Mutating a minibinder against an EcoEI R protein C-terminal domain-containing protein

Our target is the EcoEI R protein C-terminal domain-containing protein from a Bacillota bacterium.

Target sequence: MIHLAREDVLRGLERFRSIAKQDFLASNLTGNPDFWAAQAAARREQYDRLIEAIQESGVSGAVEQAIEWYNELPPLHEEPEFGKPDARGKKQALEVFFKAVGIDRRTIRDARDQKAARM

Starting binder sequence: MSEKRRKELLELEKELIAIIKALKKRAEKLEKRGKDSSILIAVAVIAEKVISNENKLEQVRIELAQ

Every structure here is a prediction, and every binding outcome is inferred from those structures, with nothing measured.

1. We begin with A44→Y, in the binder's second helix, where the alanine nestles against the target's F16, K99 and A100. By the model's reckoning, this variant is a far weaker binder than the starting design. It cannot be placed on the target with confidence, probably because a space suited to a methyl group cannot take an aromatic ring. The starting design remains our template, the best design so far, on which each variant is built.

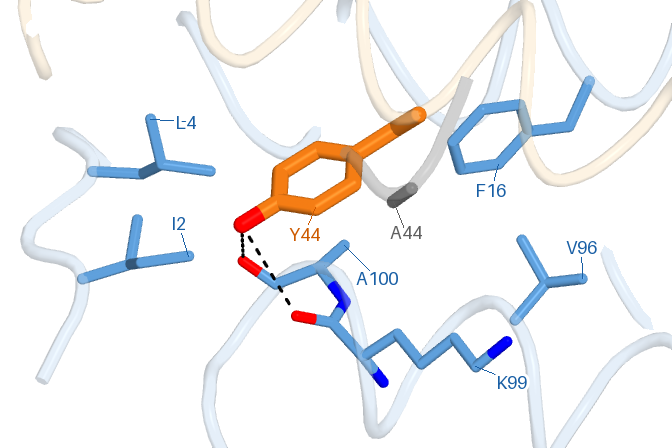
A44→Y near target F16, K99 and A100, with the old side chain gray, the new one orange and target residues blue. In every panel, a dashed line is a polar contact in that particular model; only those that persist from model to model count as bonds in the text.

2. Next we pair D36→S, at a loop position with no lasting target contact, with I51→T, where the second helix meets target Q92. Given these mutations, the model expects improved binding. S36 stays clear of the target and T51 still meets Q92, while binder I62 loses touch with target E81. A small polar side chain may suit a glutamine neighbour, but neither mutation is tested alone. Both enter the template.

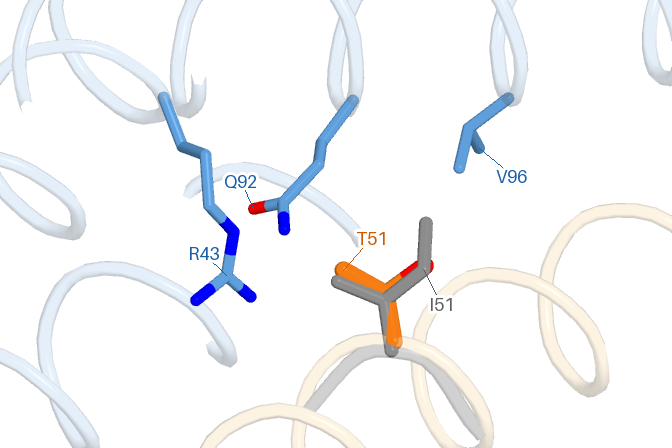
I51→T with target R43, Q92 and V96.

3. Now take E48→D with I62→V, both in the second helix. E48 lies against target F16, I19 and V96, forms a salt bridge with R43 and hydrogen-bonds to Y47; binder I62 only grazes target W36. Put simply, the pair is predicted to make the binder stick less tightly. D48 keeps the polar bonds but no longer reaches I19, and V62 brushes target F82. The shorter acid may fill its site less well, though the valine could contribute. We keep the template.

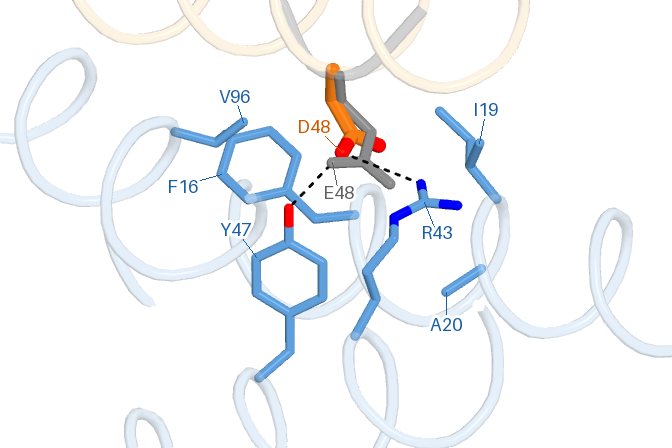
E48→D among target F16, I19, R43, Y47 and V96.

4. E48→W puts a large aromatic side chain in place of that same glutamate, the partner of target R43 and Y47. This variant's affinity is estimated to be far lower than the template's. No reliable complex emerges, and we drop the mutation. Tryptophan cannot form the salt bridge, and it is probably too bulky for the site.

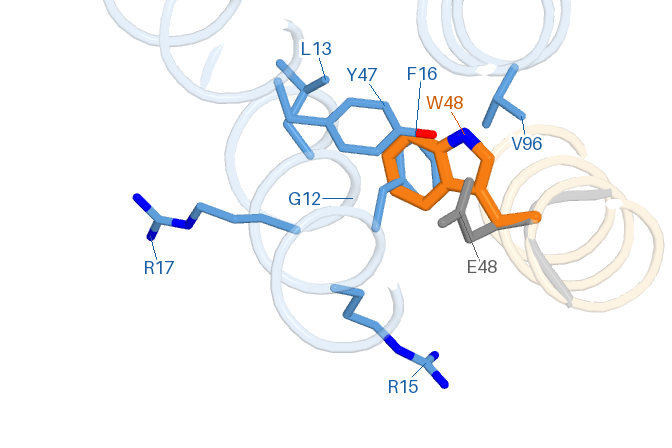
E48→W laid onto the template's pose, near target F16, Y47 and V96.

5. Here we combine V45→T, E58→T and E63→I along the second helix. V45 touches target R15 and F16, E58 lies against target W36 and P80 while pairing with R88, and E63 skims target G31. Together they yield a much looser predicted binder, which we discard. T45 loses F16, and T58 trades its partners for target E81. New contacts, from I63 to target T30 and G31 and from binder I62 to target F82, evidently do not compensate, but we cannot single out a culprit.

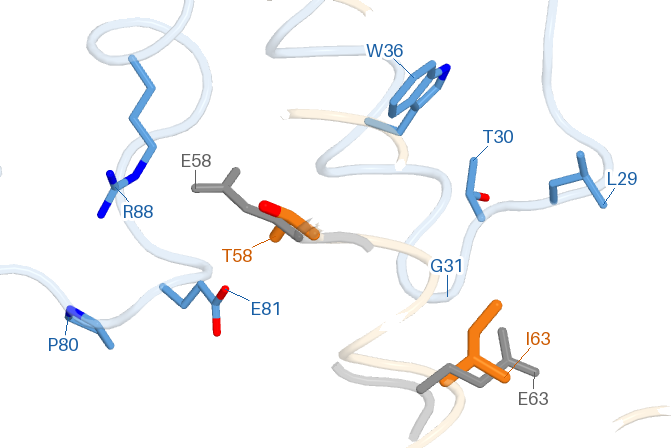
E58→T and E63→I with target T30, G31, W36, P80, E81 and R88.

6. Consider L40→M, V45→E and A47→P, in the same helix. On the target, L40 touches G102, V45 touches R15 and F16, and A47 touches K99. The model reckons this a far weaker binder than the template, which stays. It finds no trustworthy bound arrangement. Proline is the natural suspect, since it lacks the backbone hydrogen that a helix relies on, but its effect is not isolated.

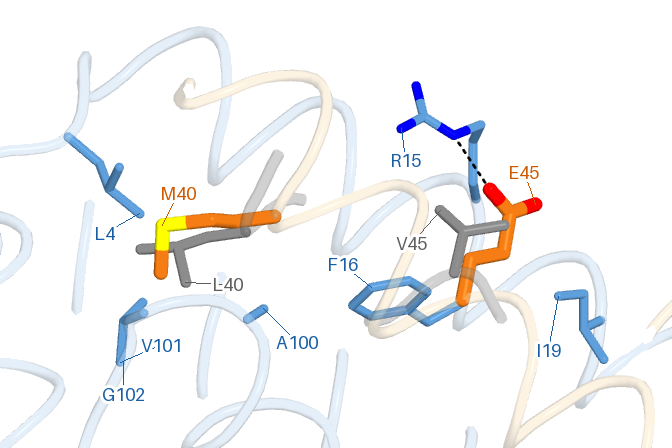
L40→M and V45→E near target R15, F16 and G102.

7. V45→Y changes only the valine resting on target R15 and F16. Given this mutation, the model expects improved binding. The tyrosine keeps both neighbours and extends to target I19, and binder K49 no longer sits close to the like charge of target R15. The ring probably covers this patch more fully, and reduced repulsion may help. Y45 joins the template.

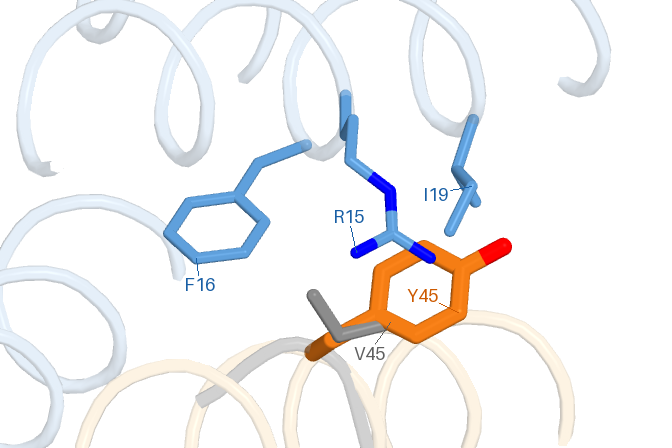
V45→Y beside target R15, F16 and I19.

8. R61→Q removes a positive charge from a second-helix position that has no consistent contact with the target. Put simply, the binder is predicted to stick about as before. The glutamine finds no partner either, which likely explains the indifference, although binder T51 now touches target R43. The template keeps R61.

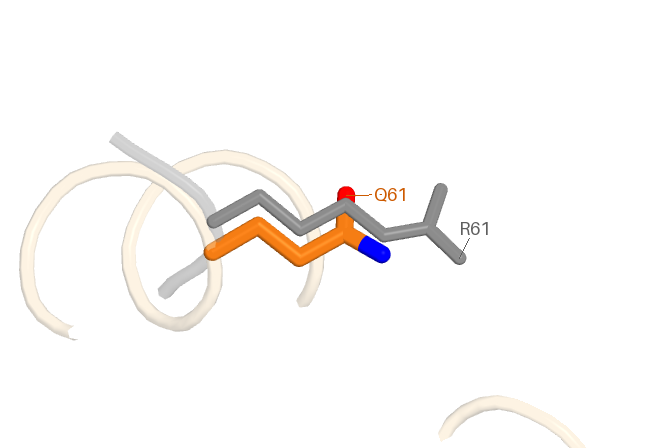
R61→Q, with no target residue close enough to be drawn.

9. We turn to S52→K, K56→T and I62→M. S52 hydrogen-bonds to target D23, K56 leans on target W36, and I62 meets target F82. The variant's affinity is estimated to be far below the template's, so we leave it behind. Its position on the target is too uncertain to read contacts from. Lysine might seem a good partner for D23, but it may not fit where serine does; the other mutations could also be responsible.

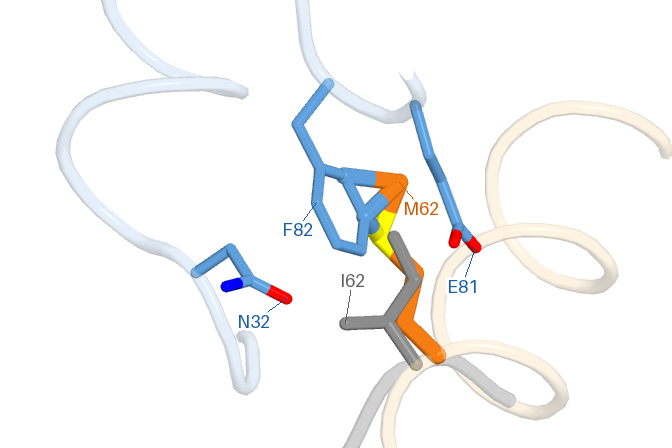
I62→M near target N32, E81 and F82.

10. I41→L moves the branch point of a side chain that touches target D8, early in the second helix. Applied to the template, it yields a roughly equivalent binder in the prediction. Leucine touches D8 too, suggesting that either isomer serves here. The template is unchanged.

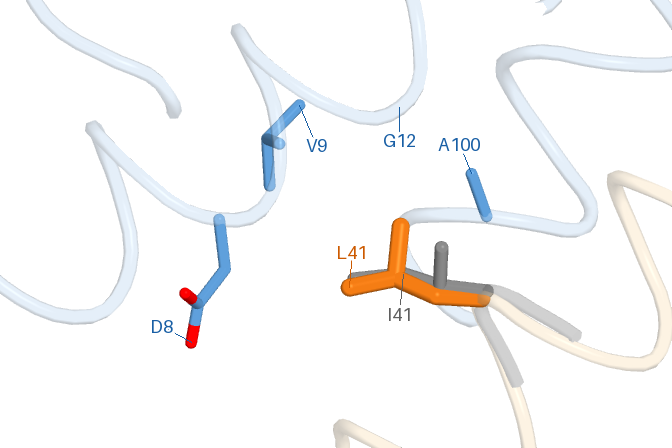
I41→L with target D8, V9, G12 and A100.

11. Y45→F and S52→G each remove a hydroxyl, from the ring covering target R15, F16 and I19 and from the serine bonded to target D23. By the model's reckoning, this variant binds far more weakly than the template. No dependable complex is found, and neither mutation is kept. Glycine gives up the hydrogen bond and tends to destabilize helices, making it a plausible cause, but the tyrosine's hydroxyl may matter too.

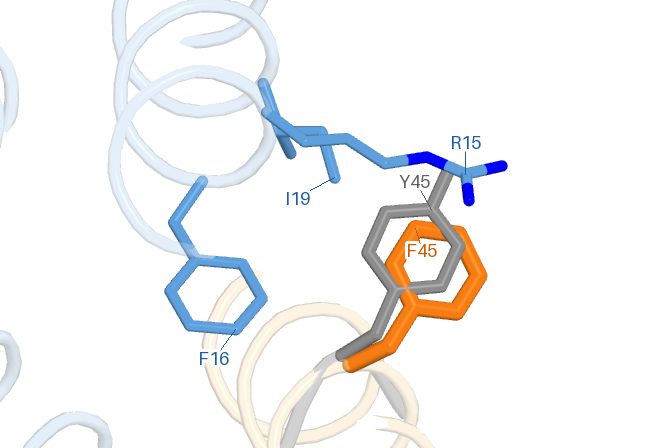
Y45→F beside target R15, F16 and I19.

12. E48→K reverses the charge on the residue that bonds with target R43 and Y47. Given this reversal, the model expects greatly diminished binding. It cannot settle on a placement for the binder, presumably because lysine brings a positive charge up to the arginine where there was a salt bridge. E48 stays.

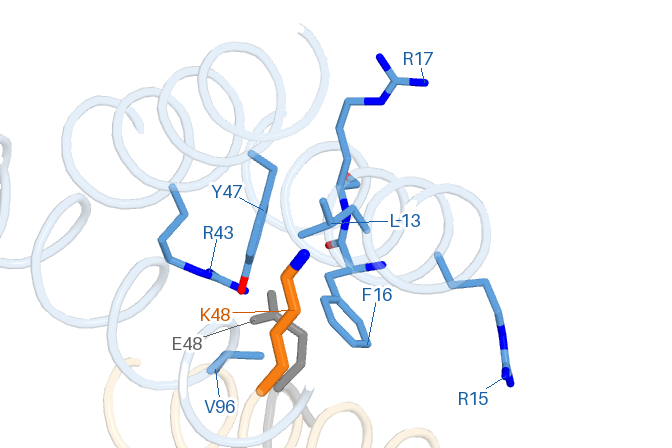
E48→K laid onto the template's pose, near target F16, R43 and Y47.

13. N55→F replaces a second-helix asparagine that lies against target W36 and hydrogen-bonds to Q92. In short, the modelled binder sticks far less tightly. There is no convincing bound structure to inspect. A ring beside tryptophan may look attractive, but phenylalanine cannot make the amide's hydrogen bond and probably crowds the site. We retain N55.

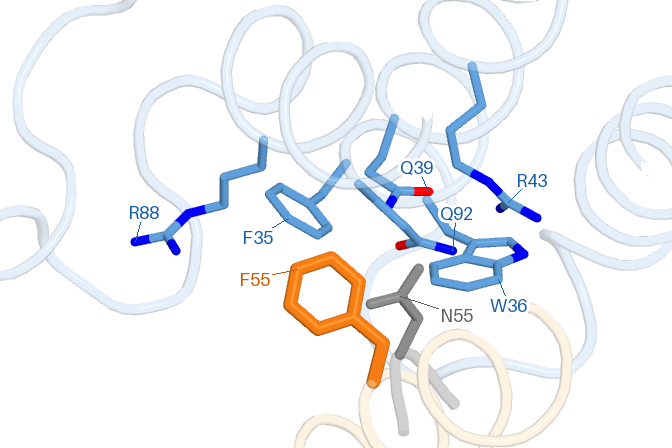
N55→F among target W36, Q39, R43 and Q92.

14. Now we combine L40→R, Y45→E and Q59→W. On the target, L40 meets G102, Y45 covers R15, F16 and I19, and Q59 touches W36. Affinity is estimated to be close to that of the template, which we keep. R40 adds target V101, W59 adds target T30, and E45 gives up I19 but forms a salt bridge with R15. Binder K49 picks up I19, while binder K56 leaves W36. Gains and losses may cancel, and glutamate at 45 is evidently tolerable in this company.

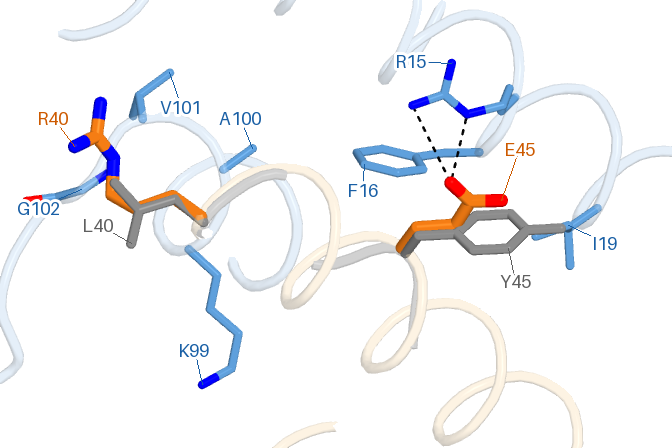
L40→R and Y45→E with target R15, F16, I19, V101 and G102.

15. E48→D and K56→R both preserve charge, one at the site lined by target F16, I19, R43, Y47 and V96, the other beside target W36. They yield a looser predicted binder, and we keep neither. R56 still touches W36, D48 again holds its polar bonds but loses I19, and binder I62 leaves target F82. Seeing this outcome with different companion mutations suggests that glutamate's length matters as well as its charge.

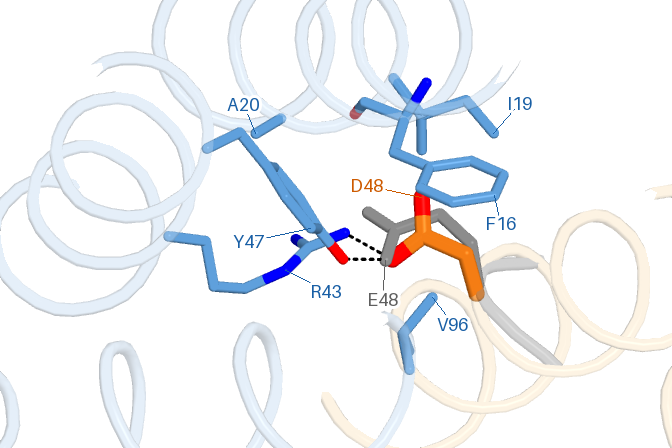
E48→D with target F16, I19, R43, Y47 and V96.

16. E58→D shortens another acid, the one paired with target R88. By the model's reckoning, this variant is about as good a binder as the template. D58 holds no regular target contact, while binder T51 gains one with target R43. The R88 salt bridge therefore seems dispensable, and its loss alone is unlikely to explain variant 5. The template keeps E58.

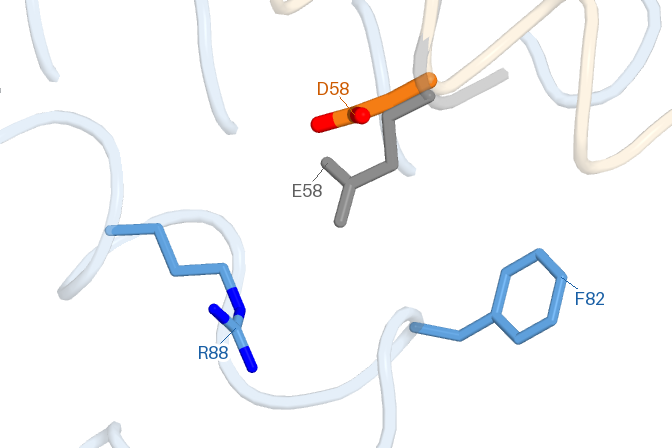
E58→D near target F82 and R88.

17. Next come Y45→K and E63→D. Y45 lies over target R15, F16 and I19, and E63 hydrogen-bonds to the backbone of target G31. Given this pair, the model expects sharply diminished binding. K45 still touches F16 but puts its positive charge near R15, and D63 falls out of contact. Repulsion, lost ring coverage and the missing hydrogen bond could all contribute. The template stands.

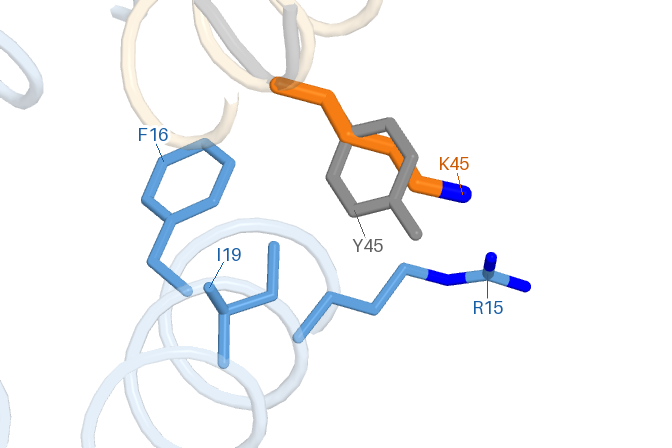
Y45→K beside target R15, F16 and I19.

18. Take A44→R, N55→D and K56→F together. A44 sits against target F16, K99 and A100; N55 and K56 both touch target W36, with N55 also bonding to target Q92. Put simply, the binder is predicted to stick far less tightly. The model offers no credible complex, and we set the variant aside. Crowding at 44 would echo the tyrosine result, though the other mutations may share the blame.

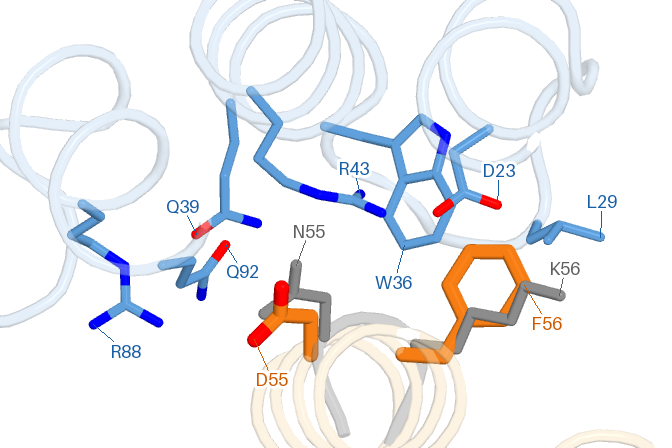
K56→F and N55→D laid onto the template's pose, near target D23, W36, Q39 and Q92.

19. Here we make K32→A, I41→L and Q59→A. K32, in the first helix, has no persistent target contact; I41 touches target D8, and Q59 touches target W36. This variant's affinity is estimated to be higher than the template's. A32 stays out of contact, L41 keeps D8, and A59 meets target T30 as well as W36. Binder E58 gains contact with W36 as binder K56 loses it. Since I41→L alone changes little, the alanines may be responsible, perhaps by favoring helix formation or a closer fit. All three mutations are kept.

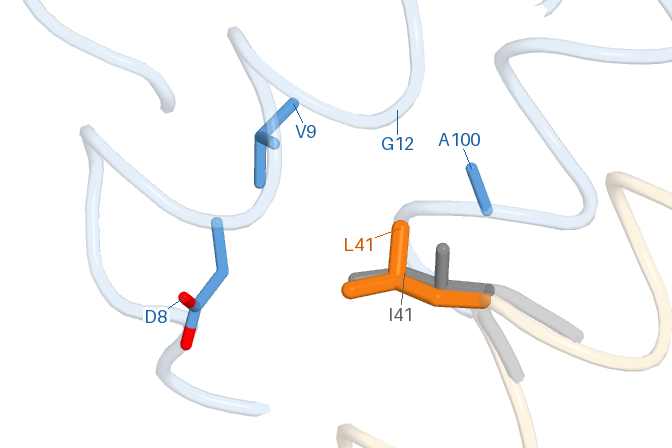
I41→L near target D8, V9, G12 and A100.

The best design overall is variant 19, which carries K32→A, D36→S, I41→L, V45→Y, I51→T and Q59→A. It is predicted to bind far better than the starting design, with a confidently modelled interface.

Final binder sequence: MSEKRRKELLELEKELIAIIKALKKRAEKLEARGKSSSILLAVAYIAEKVTSNENKLEAVRIELAQ

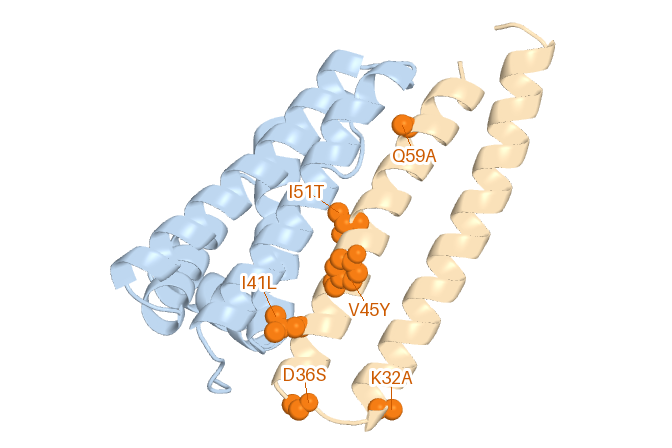
The whole final complex, with the target pale blue, the binder pale orange and side chains that differ from the start as orange spheres.

So what does this target want? The predictions favor an interface carried by the binder's second helix and centred on E48, which has the charge to pair with target R43, accepts a hydrogen bond from Y47 and is long enough to reach I19. Around it they favor a small alanine at 44, a tyrosine at 45 over target R15, F16 and I19, and an asparagine at 55 that lies against target W36 and bonds to Q39 and Q92.

Less certainly, because the evidence comes from combined mutations, they favor serine at 52 facing target D23, threonine at 51 and alanine at 59. There is some freedom elsewhere on the binder: isoleucine or leucine at 41, either acid at 58, and arginine or glutamine at 61.

The predictions argue against bulk at 44, an aromatic ring at 55, and shortening, enlarging or reversing the charge of E48. Lysine at 45, proline at 47, and glycine or lysine at 52 also look best avoided, although each appears only alongside other mutations.